Designing a minibinder against a SUI1 domain-containing protein

The starting design was a 79-residue minibinder that laid one strand alongside a strand of its target, a SUI1 domain-containing protein, and set two helices against a positively charged target loop. All structures and binding effects here were predicted by computation, and none was measured.

Target sequence: MVKKNGLQALGGLVYSTDSGRMCPECSQPLAECRCAEQAVPEGDGVVRVRRETKGRGGKTVTNITGVLLAADELKALGKKLKNRCGCGGSVKDGVIEIQGDKAELLCELLTAEGFKVKRAGG

Starting binder sequence: GLSVREASEDELEVTMSKKDFDKFQDAYYTDERVYRLLEENGLTNAFAVEDKNGNIVVDVMKSLTAKEVYRIIYDIITQ

Predicted structure:
Amino acid sequence: MVKKNGLQALGGLVYSTDSGRMCPECSQPLAECRCAEQAVPEGDGVVRVRRETKGRGGKTVTNITGVLLAADELKALGKKLKNRCGCGGSVKDGVIEIQGDKAELLCELLTAEGFKVKRAGG
Amino acid sequence: GLSVREASEDELEVTMSKKDFDKFQDAYYTDERVYRLLEENGLTNAFAVEDKNGNIVVDVMKSLTAKEVYRIIYDIITQ
């Protein structure tokens, strides 16, 4: 059930046989288990903001790493930041990516949110 | 796979696998024709997040119909 969303979107599957299993850590059904989503990454508490080139077209992105937030909080922060920058972005694999060269603005915004921030790589 | 649905009156929600999203991003950041196509259709200012199932969910402003957005993205990721 949990990993079959795409198949359900295609109209093939509507049900699962695993509905009775429970997570031993949080006592939720495995399909509803969010232990990994609620985990806060380990780190030194320093948020690093790095301007990078992505793709072969020479496009600039600004990456934010080291944010010690759970997945849902990280997504909310990423959306707030991209909206303040007025451009697109993503949150994937614990990294907030903002389109463009936004490192200076992002450092200011992250400091205002209460994070200890360093600009990495330039 | 790829799906597109209306998320609200003003937004569409695009869902795809991580593999397909990687193809989409590579095209977006490498192929100027893809970037220009997306820019012309108001699709460059979007936000992509990973859901609990490992899929990528992209919120886009509704400038096109869900069917039109589906076709554009499908053509990009299947090249």

Binder residues A46, A48 and E50 made backbone hydrogen bonds with target G89 and V91, while binder F47 lay between that strand and a target helix. On the binder's first helix, K18, D22 and D26 formed salt bridges with target D93, K92 and R56, respectively, and Y29 rested against target K54, K59 and V61. From the binder's second helix, E32 and Y35 met target K59. Each trial mutated the baseline, meaning the best binder so far.

Trial 1 was F47Q, and predicted binding went down sharply. The phenylalanine had packed against G78, K79 and K82 of the target helix and G89, S90 and V91 of the target strand. With glutamine, the binder could not be placed confidently. Glycines leave room for a flat ring to approach the backbone, and a flexible polar amide probably filled that space poorly.

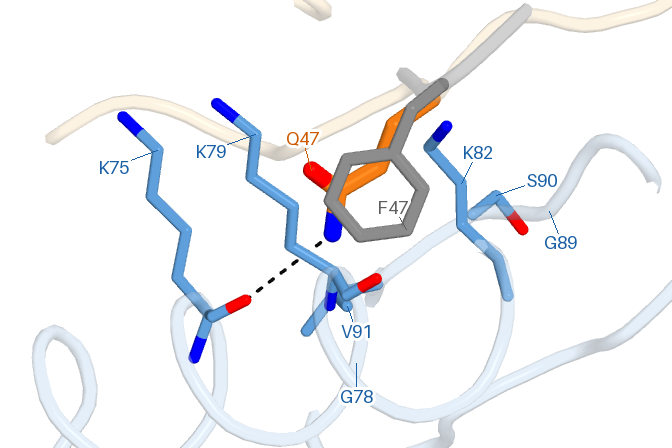
F47Q, with the old side chain in gray, the new one in orange, and target residues including G78, K82 and V91 in blue. These views use one predicted model apiece and draw its polar contacts as dashes; the description keeps to bonds found in a majority of the models.

In trial 2, Q25E appeared to leave the modelled binder better at binding the target. On the first helix, glutamine had hydrogen-bonded to target K54 and E97. Glutamate formed salt bridges with target K54 and K92. Pairing with both lysines apparently outweighed the nearby negative charge of target E97 and the loss of a bridge from binder D59 to target K79. This variant became the baseline.

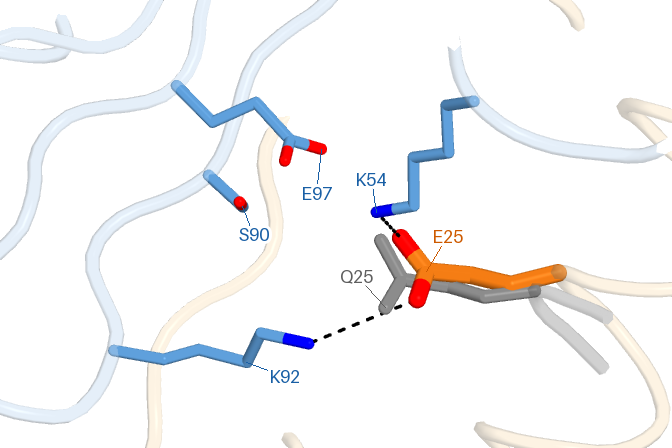
Q25E beside target K54, S90, K92 and E97.

With E25Y in place in trial 3, the binder was predicted to fall far short of the baseline. Tyrosine packed against target E97 and hydrogen-bonded to it, but gave up both lysine bridges. Although binder D22 gained a bridge to target K92, binder D26, Y29 and T30 lost polar links to target R56 and G57. The bulky neutral ring may have disturbed how the helix met that loop.

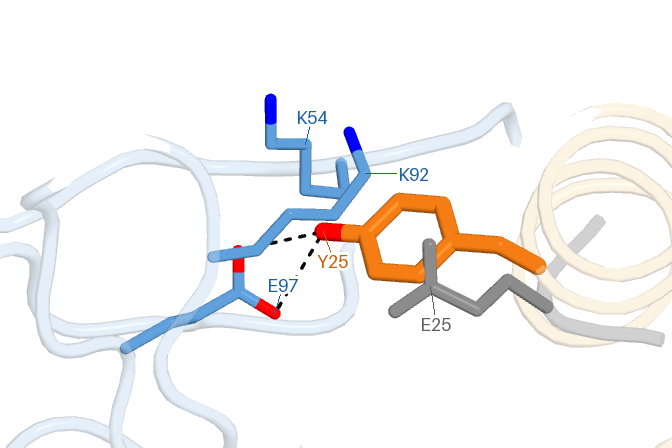
E25Y beside target K54, K92 and E97.

In trial 4, computed binding after F47W+A48D+K52N was far worse than the baseline's, and no reliable complex emerged. Tryptophan enlarged the closely packed binder F47, while aspartate put a charge where binder A48 paired with target G89 and V91. Either could have spoiled the fit. Binder K52, in a loop, had only grazed target E37, but the three effects could not be separated.

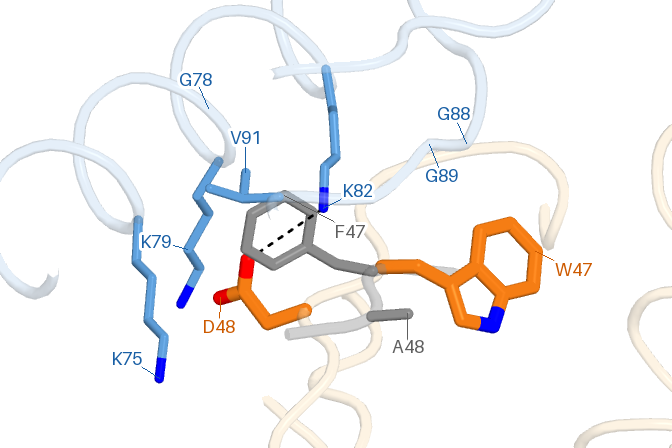
F47W+A48D with target G78, K79, K82, G89 and V91.

The E50R variant of trial 5 was a worse predicted binder than the baseline. On the pairing strand, glutamate had made a backbone hydrogen bond to target K75 while lying near the like-charged target D93. Arginine might have paired with that aspartate, yet it only brushed target V91 and D93, and the backbone bond vanished. A restored bridge from binder D59 to target K79 evidently did not compensate.

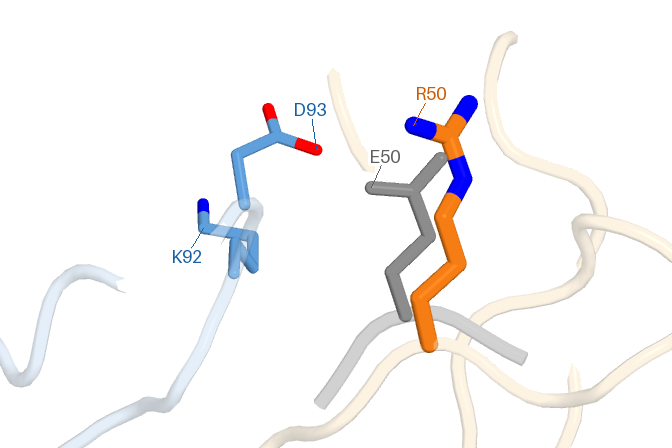
E50R near target K92 and D93.

Introducing E25V in trial 6 greatly lowered predicted binding and left the binder's position uncertain. Valine is short, uncharged and poorly suited to helices, and it could not replace the bridges to target K54 and K92. Together with glutamine and tyrosine, it suggested that this position benefited from a negative charge able to reach both lysines.

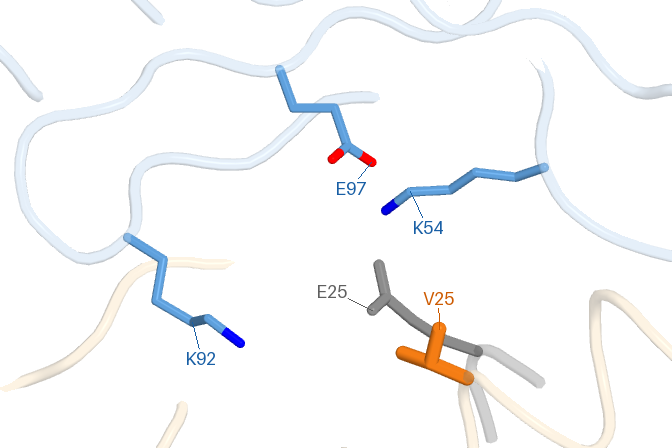
E25V with target K54, K92 and E97.

Trial 7 was A46S, and predicted binding went up. This binder residue sat in the loop just before the pairing strand, and both alanine and serine made the same backbone hydrogen bond with target G89. The added hydroxyl showed no new interaction, so the contacts did not explain the gain. A46S joined Q25E in the baseline.

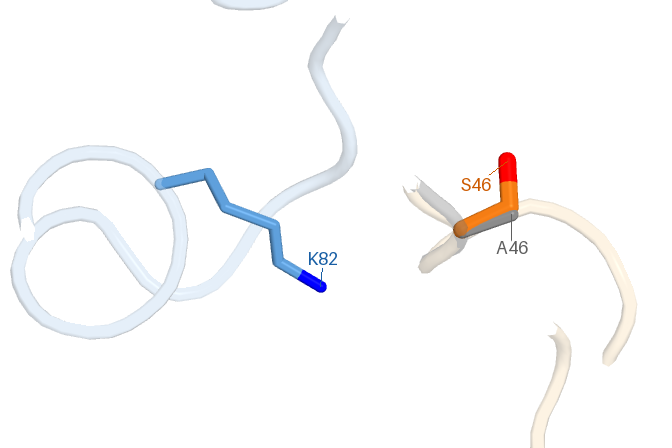
A46S near target K82.

In trial 8, D10Y+V49T+S63I appeared to improve binding in the model. Binder loop positions 10 and 63 had no lasting contact with the target before or after. On the pairing strand, threonine leaned on target K75 as valine had, keeping the branched shape while adding a hydroxyl. The contacts offered no clear cause and no mutation could be credited alone. All three were carried into the baseline.

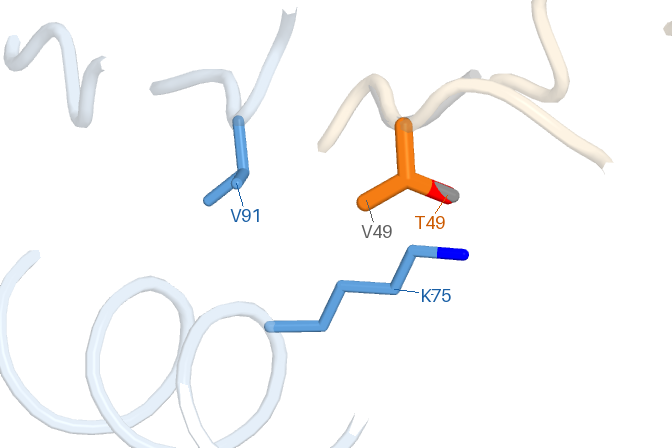
V49T beside target K75 and V91.

With T49S in place in trial 9, the binder underperformed the baseline in predicted binding. Serine still touched target K75, binder F47 now reached that lysine too, and binder D59 regained its bridge to target K79. These contacts did not account for the decline. One possibility was that the strand preferred a beta-branched residue, such as valine or threonine.

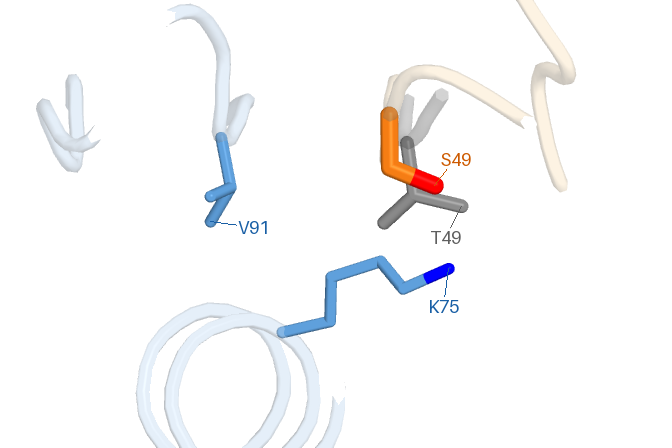
T49S beside target K75 and V91.

In trial 10, modelled binding after Y35E+N45M+A48L was much weaker than the baseline's, with no dependable placement of the binder. Binder Y35 had lain against target K59. Binder N45, in a loop, had hydrogen-bonded to target K82 and touched target C87, and binder A48 had fitted against target S90. Losing the ring, losing the amide or crowding the paired strands could each have contributed.

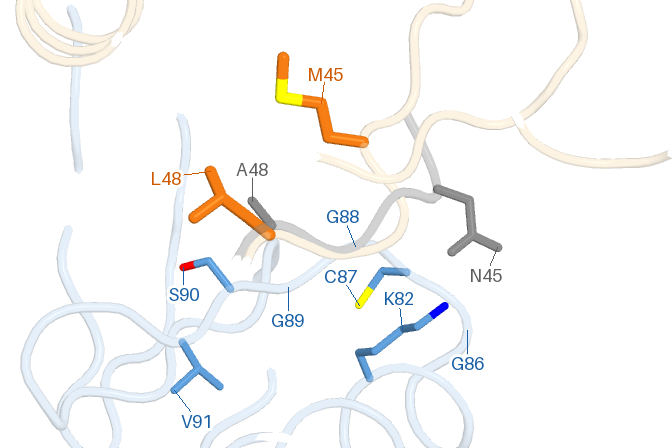
N45M+A48L with target K82, C87, G89, S90 and V91.

The E32R variant of trial 11 was predicted to be a far worse binder than the baseline. Glutamate on the second helix had formed a salt bridge with target K59. Arginine found no stable partner, and binder I56 also came away from target K92. The reversal probably replaced attraction with repulsion beside an already positive loop.

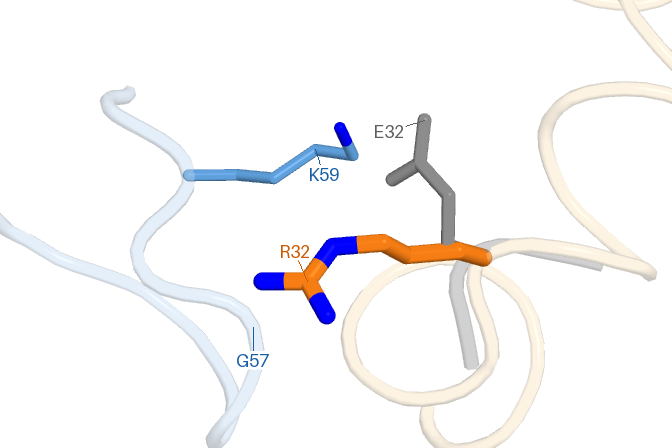
E32R near target G57 and K59.

Introducing F21Y+E32Y+I56Q in trial 12 lowered computed binding steeply. Binder F21 on the first helix and I56 on the fourth strand had both packed against target K92, while binder E32 had paired with target K59. None of the replacements held a contact. Links to target D93, G57 and R56 also disappeared, although binder E11 and D59 gained bridges to target K79. Added polarity may have spoiled packing along the hydrocarbon stem of target K92, but the lost acid was also a plausible cause.

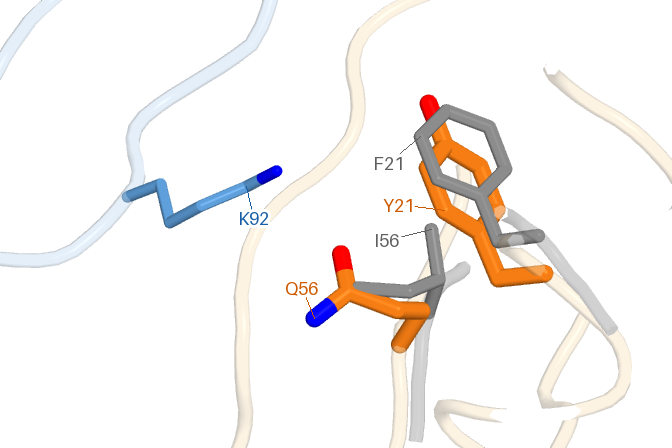
F21Y+I56Q around target K92.

Trial 13 was D26Q, and predicted binding dropped a long way. Aspartate on the first helix had formed a salt bridge with target R56, whereas neutral glutamine made no persistent contact. Binder T30 also lost its hydrogen bond to that arginine's backbone, and binder I56 left target K92. The charge pair seemed to help hold the target loop against the helix.

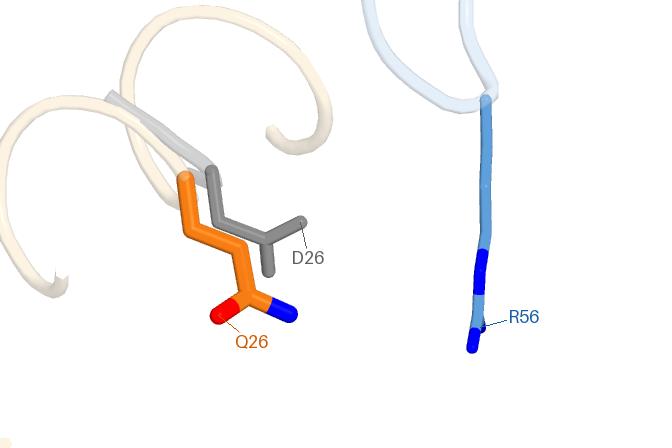
D26Q beside target R56.

In trial 14, A48T appeared to leave the modelled binder far worse at binding. Threonine kept alanine's backbone bonds to target G89 and V91 and its packing against target S90. Elsewhere, binder K18, F21 and T30 lost interactions with target D93, K92 and R56, respectively, while binder E11 and F47 gained ones with target K79 and K75. The extra bulk may have shifted the binder at the expense of its first helix.

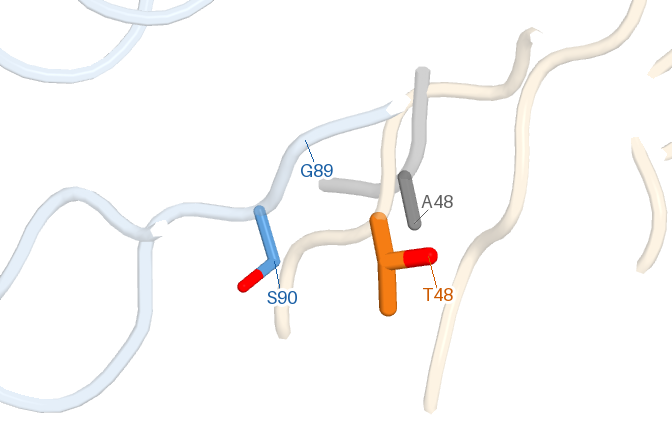
A48T against target G89 and S90.

With D26L in place in trial 15, the binder was predicted to trail the baseline by a wide margin. Leucine lost the bridge to target R56, binder T30 separated from the same arginine, and binder Y29 lost its backbone bond to target G57. Bridges from binder E11 and D59 to target K79 did not rescue it. Polar and hydrophobic replacements had both fared badly, pointing to a need for the negative charge.

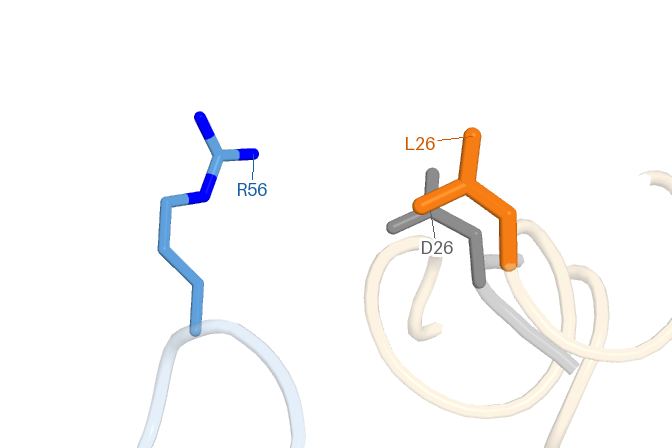
D26L beside target R56.

In trial 16, expected binding after Y10D+Y28E+T30G was worse than the baseline's. Binder position 10 still had no regular target contact. On the first helix, Y28 had packed against and hydrogen-bonded to target Q99, which glutamate scarcely reached. Glycine gave up threonine's packing and hydrogen bond with target R56, and the bridge from binder D26 went too. Either helix mutation could have caused the decline, but neither was tested alone.

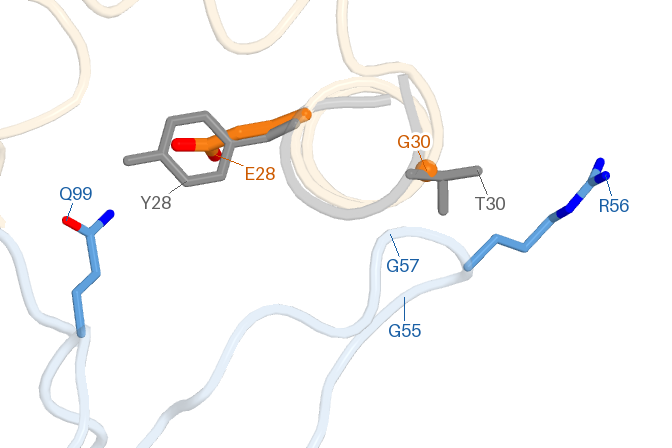
Y28E+T30G with target G55, R56, G57 and Q99.

The best design overall was the baseline from trial 8, carrying D10Y+Q25E+A46S+V49T+S63I. It was predicted to bind far better than the start, and its interface was modelled with confidence.

Final binder sequence: GLSVREASEYELEVTMSKKDFDKFEDAYYTDERVYRLLEENGLTNSFATEDKNGNIVVDVMKILTAKEVYRIIYDIITQ

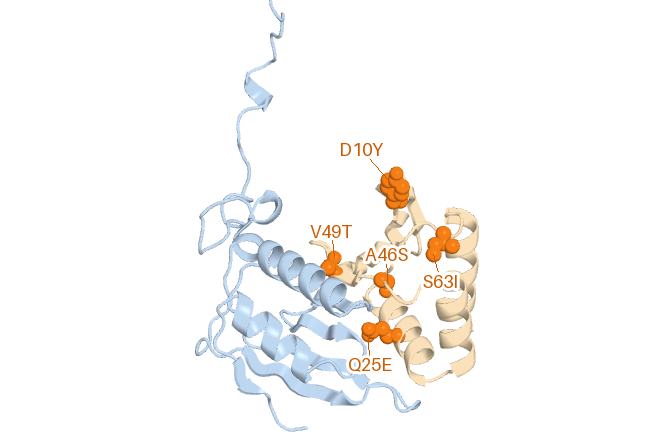
The final complex, with the target in pale blue, the binder in pale orange, and side chains that differ from the start as orange spheres.

The predictions favored a binder that met this target's positive side chains with well-placed acids: E25 for target K54 and K92, D26 for target R56, and E32 for target K59. They also favored close strand pairing, with the binder offering serine at 46, phenylalanine at 47, a small alanine at 48, a beta-branched residue at 49 and glutamate over arginine at 50. The binder's hydrophobic F21 and I56, aromatic Y28 and Y35, and hydrogen-bonding T30 and N45 looked worth keeping, though they were changed only in combinations. The predictions argued against neutralizing or reversing the three acids, replacing the ring at 47 with a polar chain, enlarging position 48, or trading contacts with the target's R56 loop for salt bridges to its K79.